The target is a pyridoxamine 5'-phosphate oxidase N-terminal domain-containing protein from unclassified Chloroflexota.

Target sequence: MSQVDRPSMPPGYGLKPPSEGHGLLSWDFLRTRMEEAHNYWLVTTSANGLPHAAPVWGLWHRDAFYFSTDPSSRKGRNIALGRQVVVHLESGDEVAIVEGRPERVQENELLDQLDALYFRKYAFHLKGTPTYRVLPAKAFAWLEADFTGSATRWRLRA

Starting minibinder: MTRREYERLLRILREGIERKPGPIREQVQEAYETLEAVAGTDDPERIRQARDIAYNVIINFLDP

Predicted starting complex, target first:
């Protein structure tokens, strides 16, 4: 059910057909970069519509992003409003962006798996702290060096 | 990490332990213990990791 194409852009950007340039980037391109990143930017929106950005630690696991924060934090309160968030990497040169609505992880078996993965990645345990899943609704990736020939959009959820 | 930064991070984490309940408090305490354990070590990578853990905990669990 997923669709993969070029992002929508204003006229004149010169996006190449999907078969030209680097072509559409693969899901493995996105997956690898999301898995390998140490820090991520989480962008949330307040009740007043104001943006908030904060760095988080997190995991890419089974095509979803997981992170932990205090529900009483600014980002936690913004997430409680039920709106979509953006998770993206640090780089503007190799870009990966994921959009989706966070959900609290309730499944004990999954939480145990995430804790083990988190410890392997960060040498630090989650210890049952509030943990959220971002299942991608859309994702984007591109290479700045060849934006028009690499820019890729995934539409994964309706 | 300077001595002043180290002492500041320990203080923030200790205060967090006193304020936070349940699993968040346990995580803050682990960050505190990890940072405390690098005192007097000669291992730059271990010190950097402890500092990174402390900042992550502060940003995600102690920052309003």
């Amino acid at each position: 059910m997923s669709q993969v194409d070029r992002p929508s852009m204003p006229p004149g950007y010169g996006l190449k057909p999907p078969s030209e340039g680097h072509g559409l980037l693969s899901w493995d391109f996105l997956r690898t970069r999301m898995e390998e990143a140490h820090n991520y930017w989480l962008v949330t929106t307040s009740a007043n519509g104001l943006p908030h950005a904060a760095p988080v630690w997190g995991l890419w696991h089974r095509d979803a992003f997981y992170f932990s924060t205090d529900p009483s934090s600014r980002k936690g309160r913004n997430i409680a409003l039920g709106r979509q968030v953006v998770v993206h990497l640090e780089s503007g040169d190799e870009v990966a962006i994921v959009e989706g609505r966070p959900e609290r992880v309730q499944e004990n078996e999954l939480l145990d798996q995430l804790d083990a993965l988190y410890f392997r990645k960060y040498a630090f345990h989650l210890k049952g702290t509030p943990t959220y899943r971002v299942l991608p609704a859309k994702a984007f990736a591109w290479l700045e060096a060849d934006f028009t020939g690499s820019a890729t959009r995934w539409r994964l959820r309706a | 990490m300077t001595r002043r930064e180290y002492e500041r991070l320990l203080r923030i984490l200790r205060e967090g332990i006193e304020r936070k309940p349940g699993p968040i408090r346990e995580q803050v305490q682990e960050a505190y213990e990890t940072l405390e354990a690098v005192a007097g070590t000669d291992d730059p990578e271990r010190i950097r990791q402890a500092r990174d853990i402390a900042y992550n905990v502060i940003i995600n669990f102690l920052d309003p």

All structures and binding effects described here come from computation rather than experiment.

## Variant 1: positions 27 and 60

Per the model, Q27→I + N60→F probably impairs recognition of the target severely. In the starting binder, Q27 on helix 2 hydrogen-bonds to the backbone of target H125 and L126, while N60 on helix 3 bonds to target T69, D70 and K75. Both replacements remove polar side chains, but the variant has no reliable placement on the target, so I cannot apportion the damage.

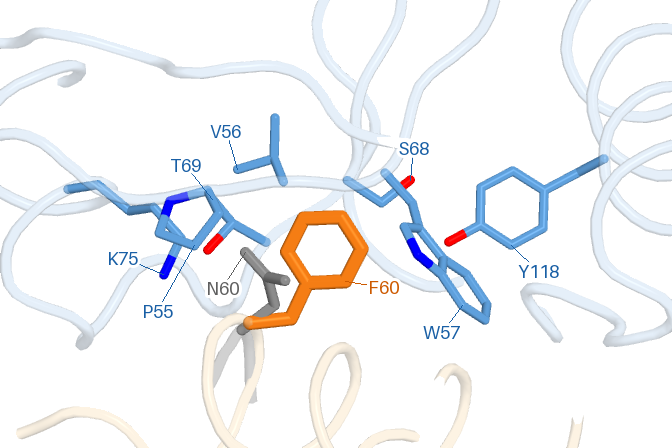
N60→F near target S68, T69 and K75, with the old side chain gray, the new one orange and target residues blue. Throughout, dashed lines are the polar contacts of just the one model drawn; only those that persist from model to model count as bonds in the text.

## Variant 2: positions 60 and 64

With N60→K + P64→K, the binder is expected to bind much less tightly. No convincing complex emerges. Binder P64, at the chain's end, only grazes target S73 and R74. Since N60 bonds to target K75, both lysines would bring positive charge toward an already basic patch, which may be the difficulty.

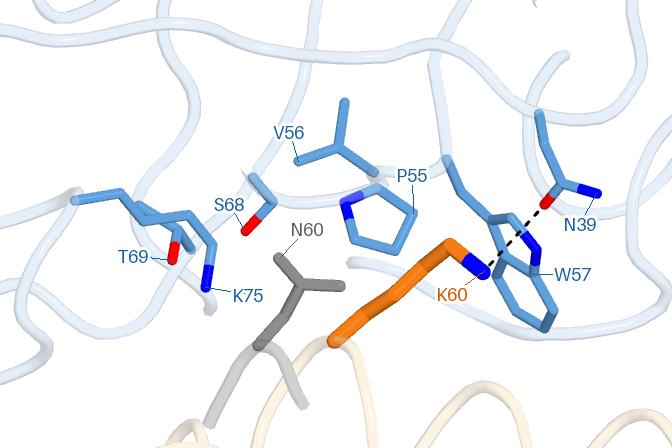
N60→K with target P55, T69 and K75.

## Variant 3: positions 20 and 60

The predicted outcome of K20→F + N60→D for engagement of the target is a loss. Phenylalanine cannot keep the salt bridge from binder loop residue K20 to target D70. Aspartate preserves asparagine's shape but lacks its hydrogen-bond-donating amide. Either could matter, and the binding mode is too uncertain to say which.

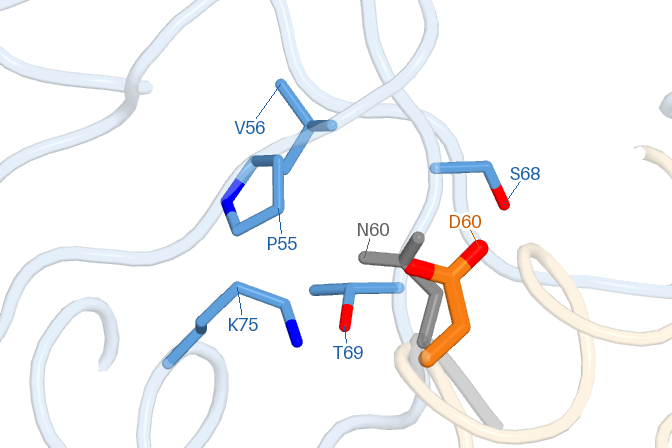
N60→D with target S68, T69 and K75.

## Variant 4: positions 31 and 59

Swapped into the current lead, still the starting design, A31→I + I59→M sharply impairs predicted binding. Binder A31 lies against target F124, where a larger, branched side chain might not fit. Binder I59 reaches target K75 through its backbone, a bond methionine could also make. Without a dependable model of the complex, crowding remains a guess.

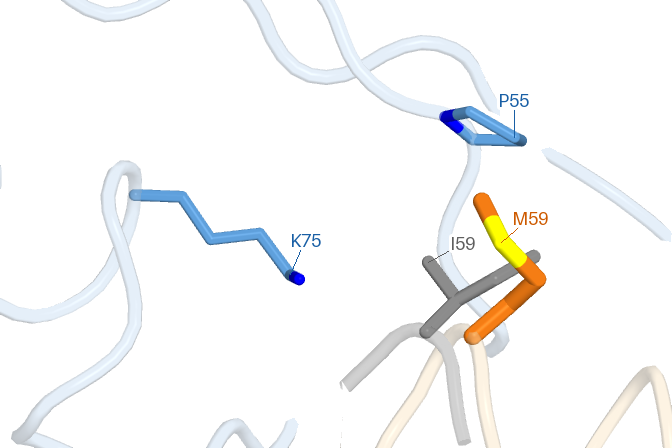
I59→M with target P55 and K75.

## Variant 5: positions 27 and 61

Introducing Q27→Y + F61→L is predicted to lower binding greatly. Binder Q27 fits against target F124 and T129, and binder F61 covers target S68, T69, D70 and T129. The pair adds a ring on one side of T129 and removes one from another, plausibly spoiling the fit, though no trustworthy pose shows this.

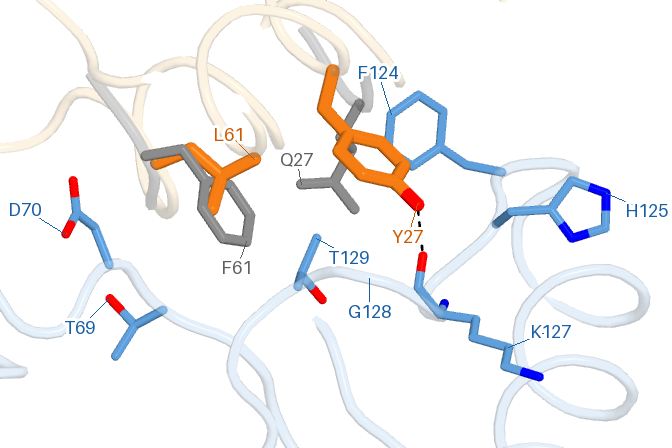
Q27→Y + F61→L with target D70, F124 and T129.

## Variant 6: position 30

Once E30→D is in the sequence, predicted affinity is higher, and this variant becomes the current lead. Both acids on helix 2 rest against target F124 and K127 and form a salt bridge with K127, so the contacts do not explain the gain. Perhaps the shorter side chain holds the same charge in place with less flexibility to lose.

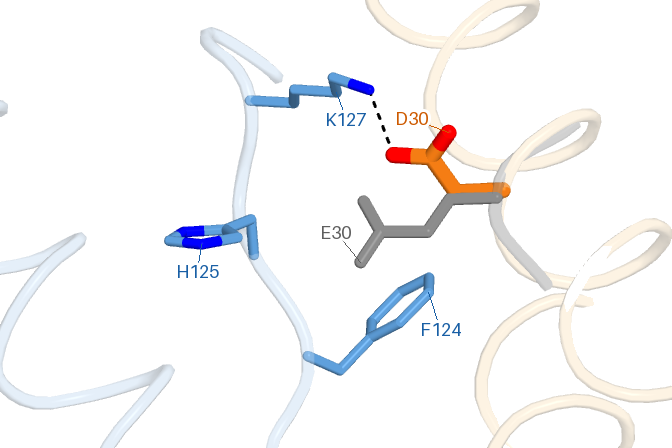
E30→D with target F124, H125 and K127.

## Variant 7: positions 23, 27 and 52

Per the model, P23→A + Q27→V + D52→E probably enhances recognition, and all three are carried forward. Binder A23 keeps proline's contact with target G128 and T129. V27 gives up glutamine's hydrogen bonds and instead nestles against target F124, L126, K127 and T129, so a compact hydrophobe apparently serves here. E52, on helix 3, stays against target W57 and adds a hydrogen bond to H38. The credit belongs to the set.

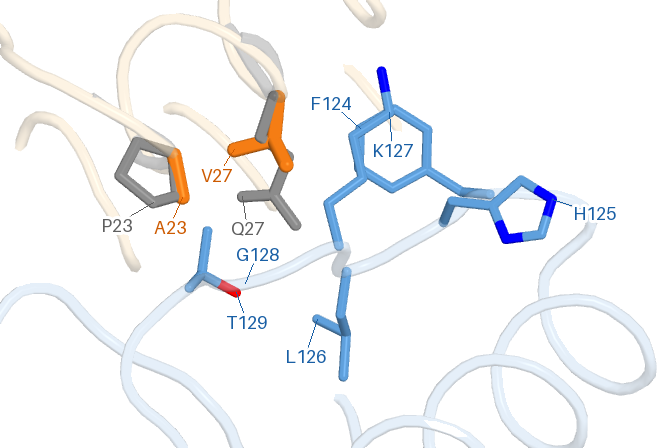
Q27→V + P23→A along the target loop from F124 to T129.

## Variant 8: positions 52 and 61

With E52→D + F61→Y, the binder is expected to bind more tightly, giving a new current lead. Binder Y61 retains the ring's packing and adds hydrogen bonds to target S68 and T129, whose hydroxyls suit a tyrosine. That is the likelier source of the gain, though it is not isolated. Restoring D52 forfeits the bond to target H38, and V27 loses contact with target L126, so neither seems essential.

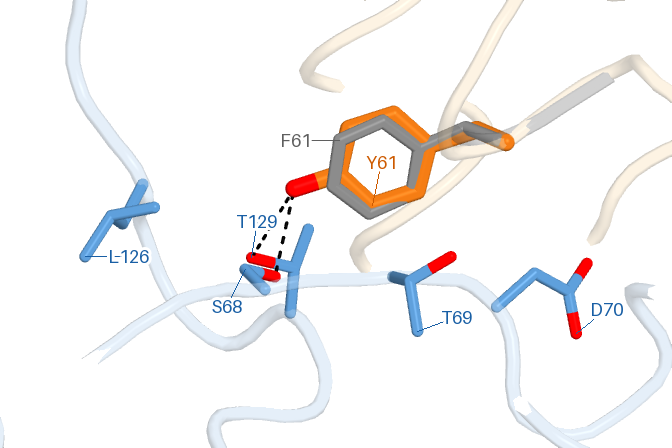
F61→Y with target S68, T69, D70 and T129.

## Variant 9: positions 49 and 60

The modelled outcome of Q49→K + N60→Y is a heavy loss of engagement, with no credible complex. Binder Q49, on helix 3, merely brushes target Y122 and A123, whereas N60 is closely bonded around target T69. I suspect the bulky ring at 60, since every replacement there has accompanied a loss, although always with a partner.

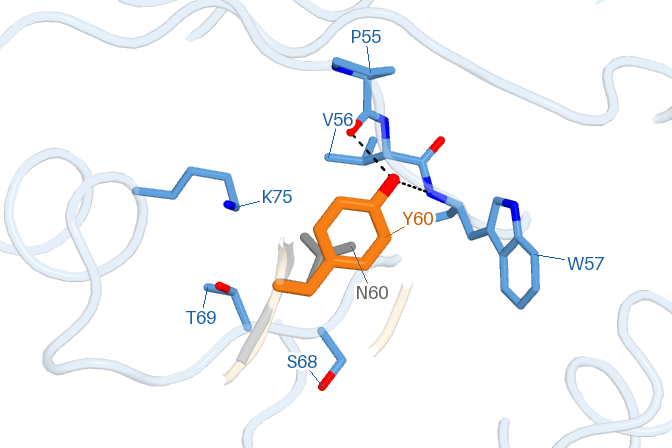
N60→Y with target S68, T69 and K75.

## Variant 10: positions 30 and 52

Swapped into the current lead, D30→N + D52→K greatly weakens predicted binding. Binder N30 still touches target F124 but loses the salt bridge to K127, while K52 remains against target W57. A new hydrogen bond from binder Q49 to the backbone of target Y122 does not compensate. The missing ion pair is a plausible cause, as is the charge reversal at 52.

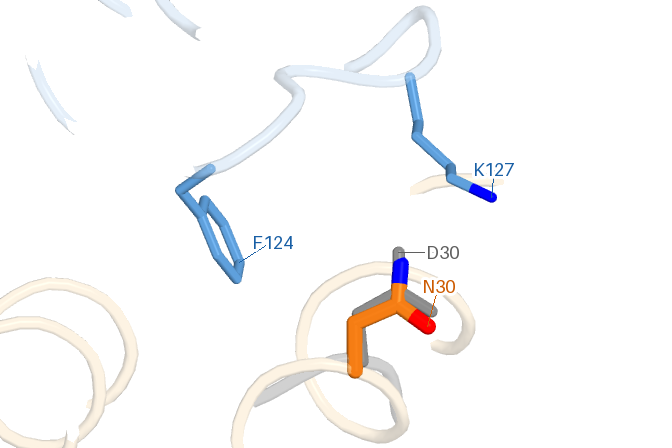
D30→N with target F124 and K127.

## Variant 11: positions 61 and 64

Introducing Y61→Q + P64→Q is expected to lower binding. Binder Q61 hydrogen-bonds to target S68 and the D70 backbone, but loses T129 and much of the ring's packing. Neighboring N60 also loses its packing on target T69 and its bond to K75. Small gains, including a bond from the Q64 backbone to target R77, fall short, suggesting that polarity cannot substitute for the ring.

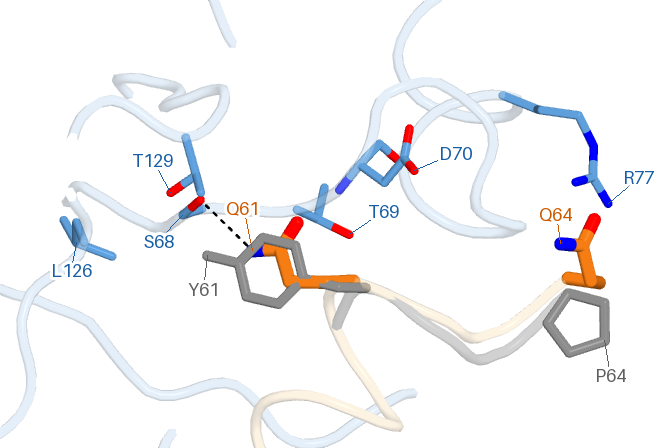
Y61→Q + P64→Q with target S68, D70, R77 and T129.

## Variant 12: positions 34 and 59

Once T34→I + I59→M is in the sequence, computed affinity is higher, and both replacements join the current lead. Binder T34, on helix 2, had no lasting target contact; isoleucine reaches target F124. M59 keeps the backbone bond to target K75 and now lies against P55. Both add hydrophobic contact, so either may contribute. Methionine being acceptable here also points toward A31→I as the trouble in variant 4.

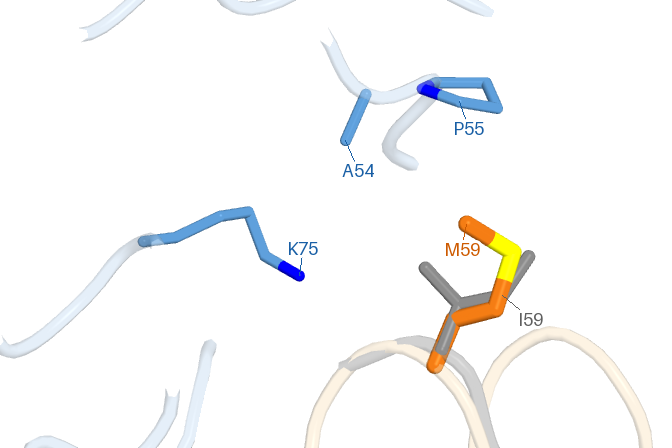
I59→M with target A54, P55 and K75.

## Variant 13: positions 26, 31 and 56

Per the model, E26→F + A31→Q + N56→H probably impairs recognition severely, and the binder finds no well-defined position. Binder E26 only skims target K127, but A31 sits against target F124, and N56 in the current lead rests on target W57 and hydrogen-bonds to Y118. Enlarging either of those two could crowd the aromatic surface.

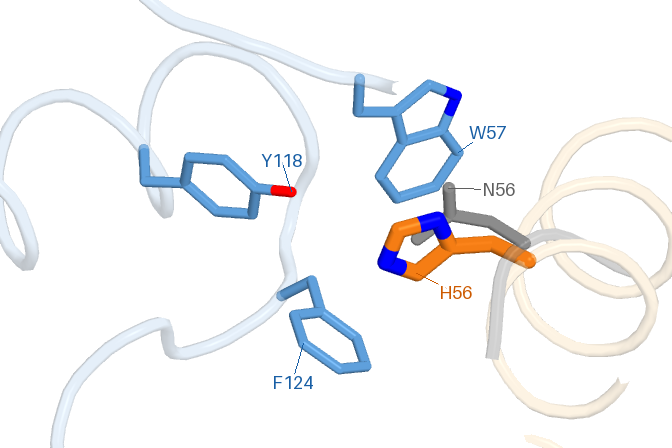
N56→H with target W57, Y118 and F124.

## Variant 14: positions 53, 56 and 57

With I53→F + N56→L + V57→W, the binder is expected to bind far less tightly. Binder F53 and L56 both keep contact with target W57, but the former loses F124 and the latter the bond to Y118. The binder's new tryptophan makes no stable target contact, whereas valine touched F124. Binder D52 and N60 also lose packing, suggesting that the added bulk displaces helix 3.

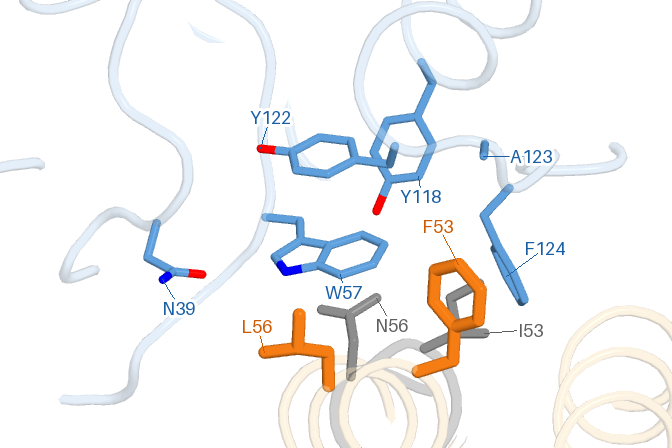
I53→F + N56→L with target W57, Y118 and F124.

## Variant 15: positions 53 and 63

For I53→H + D63→E, the predicted outcome is a major loss of engagement. Binder I53 contacts both W57 and F124 of the target, a hydrophobic setting that may not suit a polar ring. In the binder's tail, D63 touches target S73 and bonds to the R74 backbone, which a longer acid might miss. The variant's pose is too doubtful to test either idea.

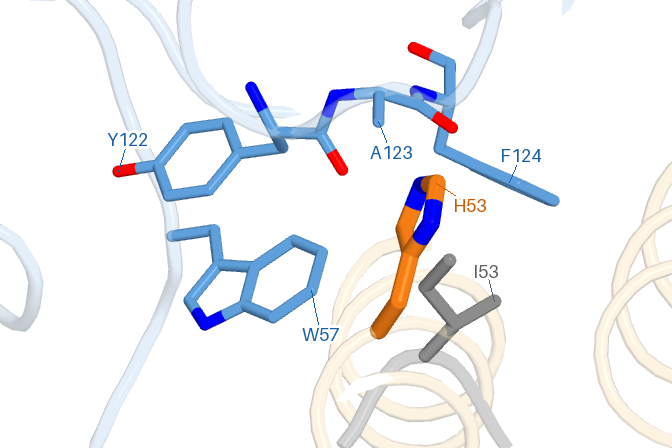
I53→H, laid onto the earlier design's pose, with target W57, Y122 and F124.

## Variant 16: positions 30 and 53

Swapped into the current lead, D30→E + I53→F strongly impairs modelled binding. Binder E30 keeps the salt bridge to target K127 but undoes the gain of variant 6. F53 touches target A123 as well as W57 and F124, yet binder D52 loses target W57 and N60 loses packing on target T69. Variant 14 shows those same losses, implicating the ring at 53.

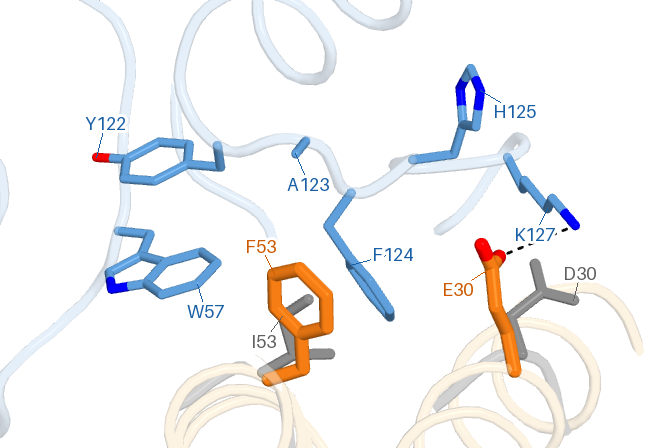
I53→F + D30→E with target W57, A123, F124 and K127.

## Variant 17: positions 23 and 56

Introducing A23→E + N56→F is predicted to lower binding substantially. Binder E23 keeps alanine's contacts with target G128 and T129. F56 spreads across target W57, Y118, F124 and L126 but cannot make asparagine's hydrogen bond to Y118. Broader contact does not ensure a better fit: the cost may be an unpartnered tyrosine hydroxyl, or the new charge at 23.

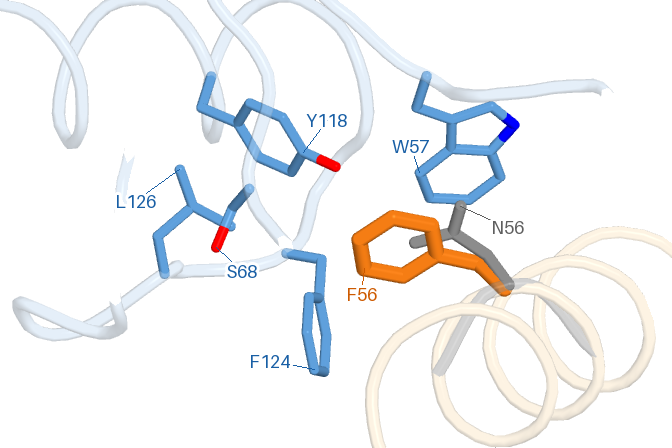
N56→F with target W57, Y118, F124 and L126.

## Variant 18: positions 24, 30 and 52

Once I24→L + D30→M + D52→W is in the sequence, predicted affinity is much lower. Binder L24, on helix 2, stays against target D70 but trades P130 for T129. M30 touches target F124, H125 and K127, and W52 touches target H38 and W57. As in variant 10, both acids and the K127 salt bridge are gone, and extra packing apparently cannot make up for them.

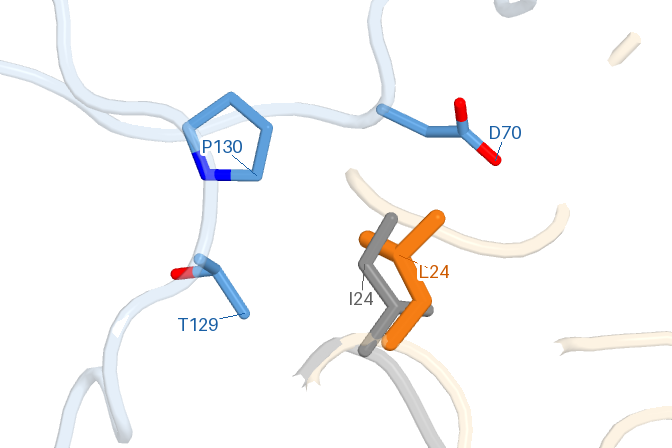
I24→L with target D70, T129 and P130.

## Variant 19: positions 26 and 61

Per the model, E26→V + Y61→F probably impairs recognition. Binder position 26 remains at the fringe of target K127. F61 covers the same surface as tyrosine but loses the hydrogen bonds to target S68 and T129, and binder M59 slips off target P55. Together with variant 8, this argues that the hydroxyl is useful.

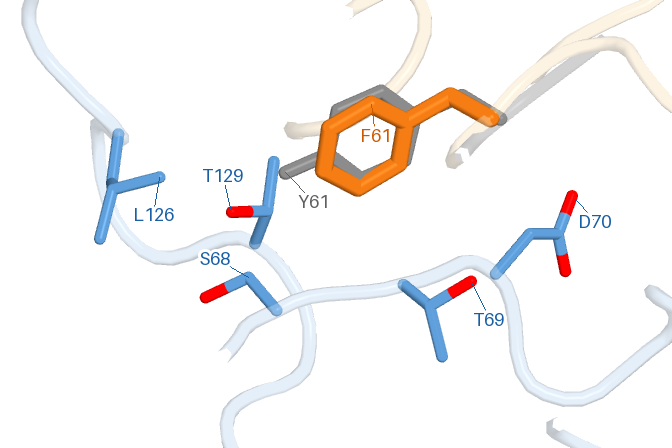
Y61→F with target S68, T69, D70 and T129.

## What the predictions favor

The best design is variant 12, which carries P23→A + Q27→V + E30→D + T34→I + I59→M + F61→Y. It has a confidently modelled interface and is predicted to bind far better than the start.

Final sequence: MTRREYERLLRILREGIERKPGAIREVVQDAYEILEAVAGTDDPERIRQARDIAYNVIMNYLDP

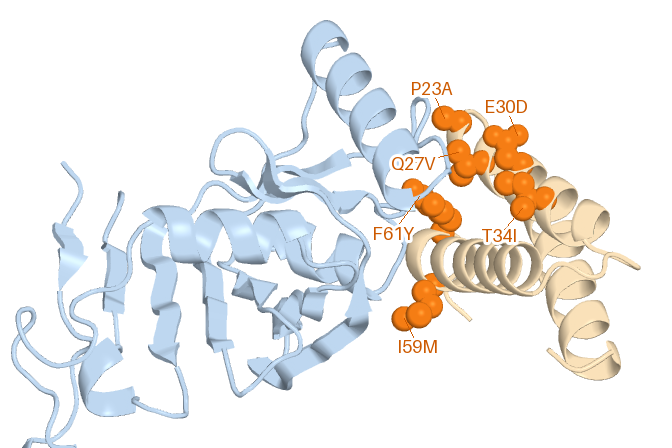
The whole final complex, with the target pale blue, the binder pale orange and side chains that differ from the start as orange spheres.

The predictions favor small to medium aliphatic side chains around target F124, supplied by binder V27, A31, I34, I53 and V57, with I53 also meeting target W57. Binder A23 and I24 cover target G128 to P130, and M59 reaches target P55.

The polar positions appear to need specific chemistry. The favored choices are a short acid at binder 30 for target K127, asparagine at 56 for target Y118, asparagine at 60 beside target T69 and D70, and tyrosine at 61 for target S68 and T129. The best design also keeps K20 paired with target D70, D52 against target W57, and D63 by target S73 and R74.

The models discourage enlarging binder 31, putting rings at 27, 53, 56 or 57, replacing N60, removing the acids at 30 and 52, and losing the ring or hydroxyl at 61. Only E30→D is tested alone, so the other preferences are inferences from combined replacements.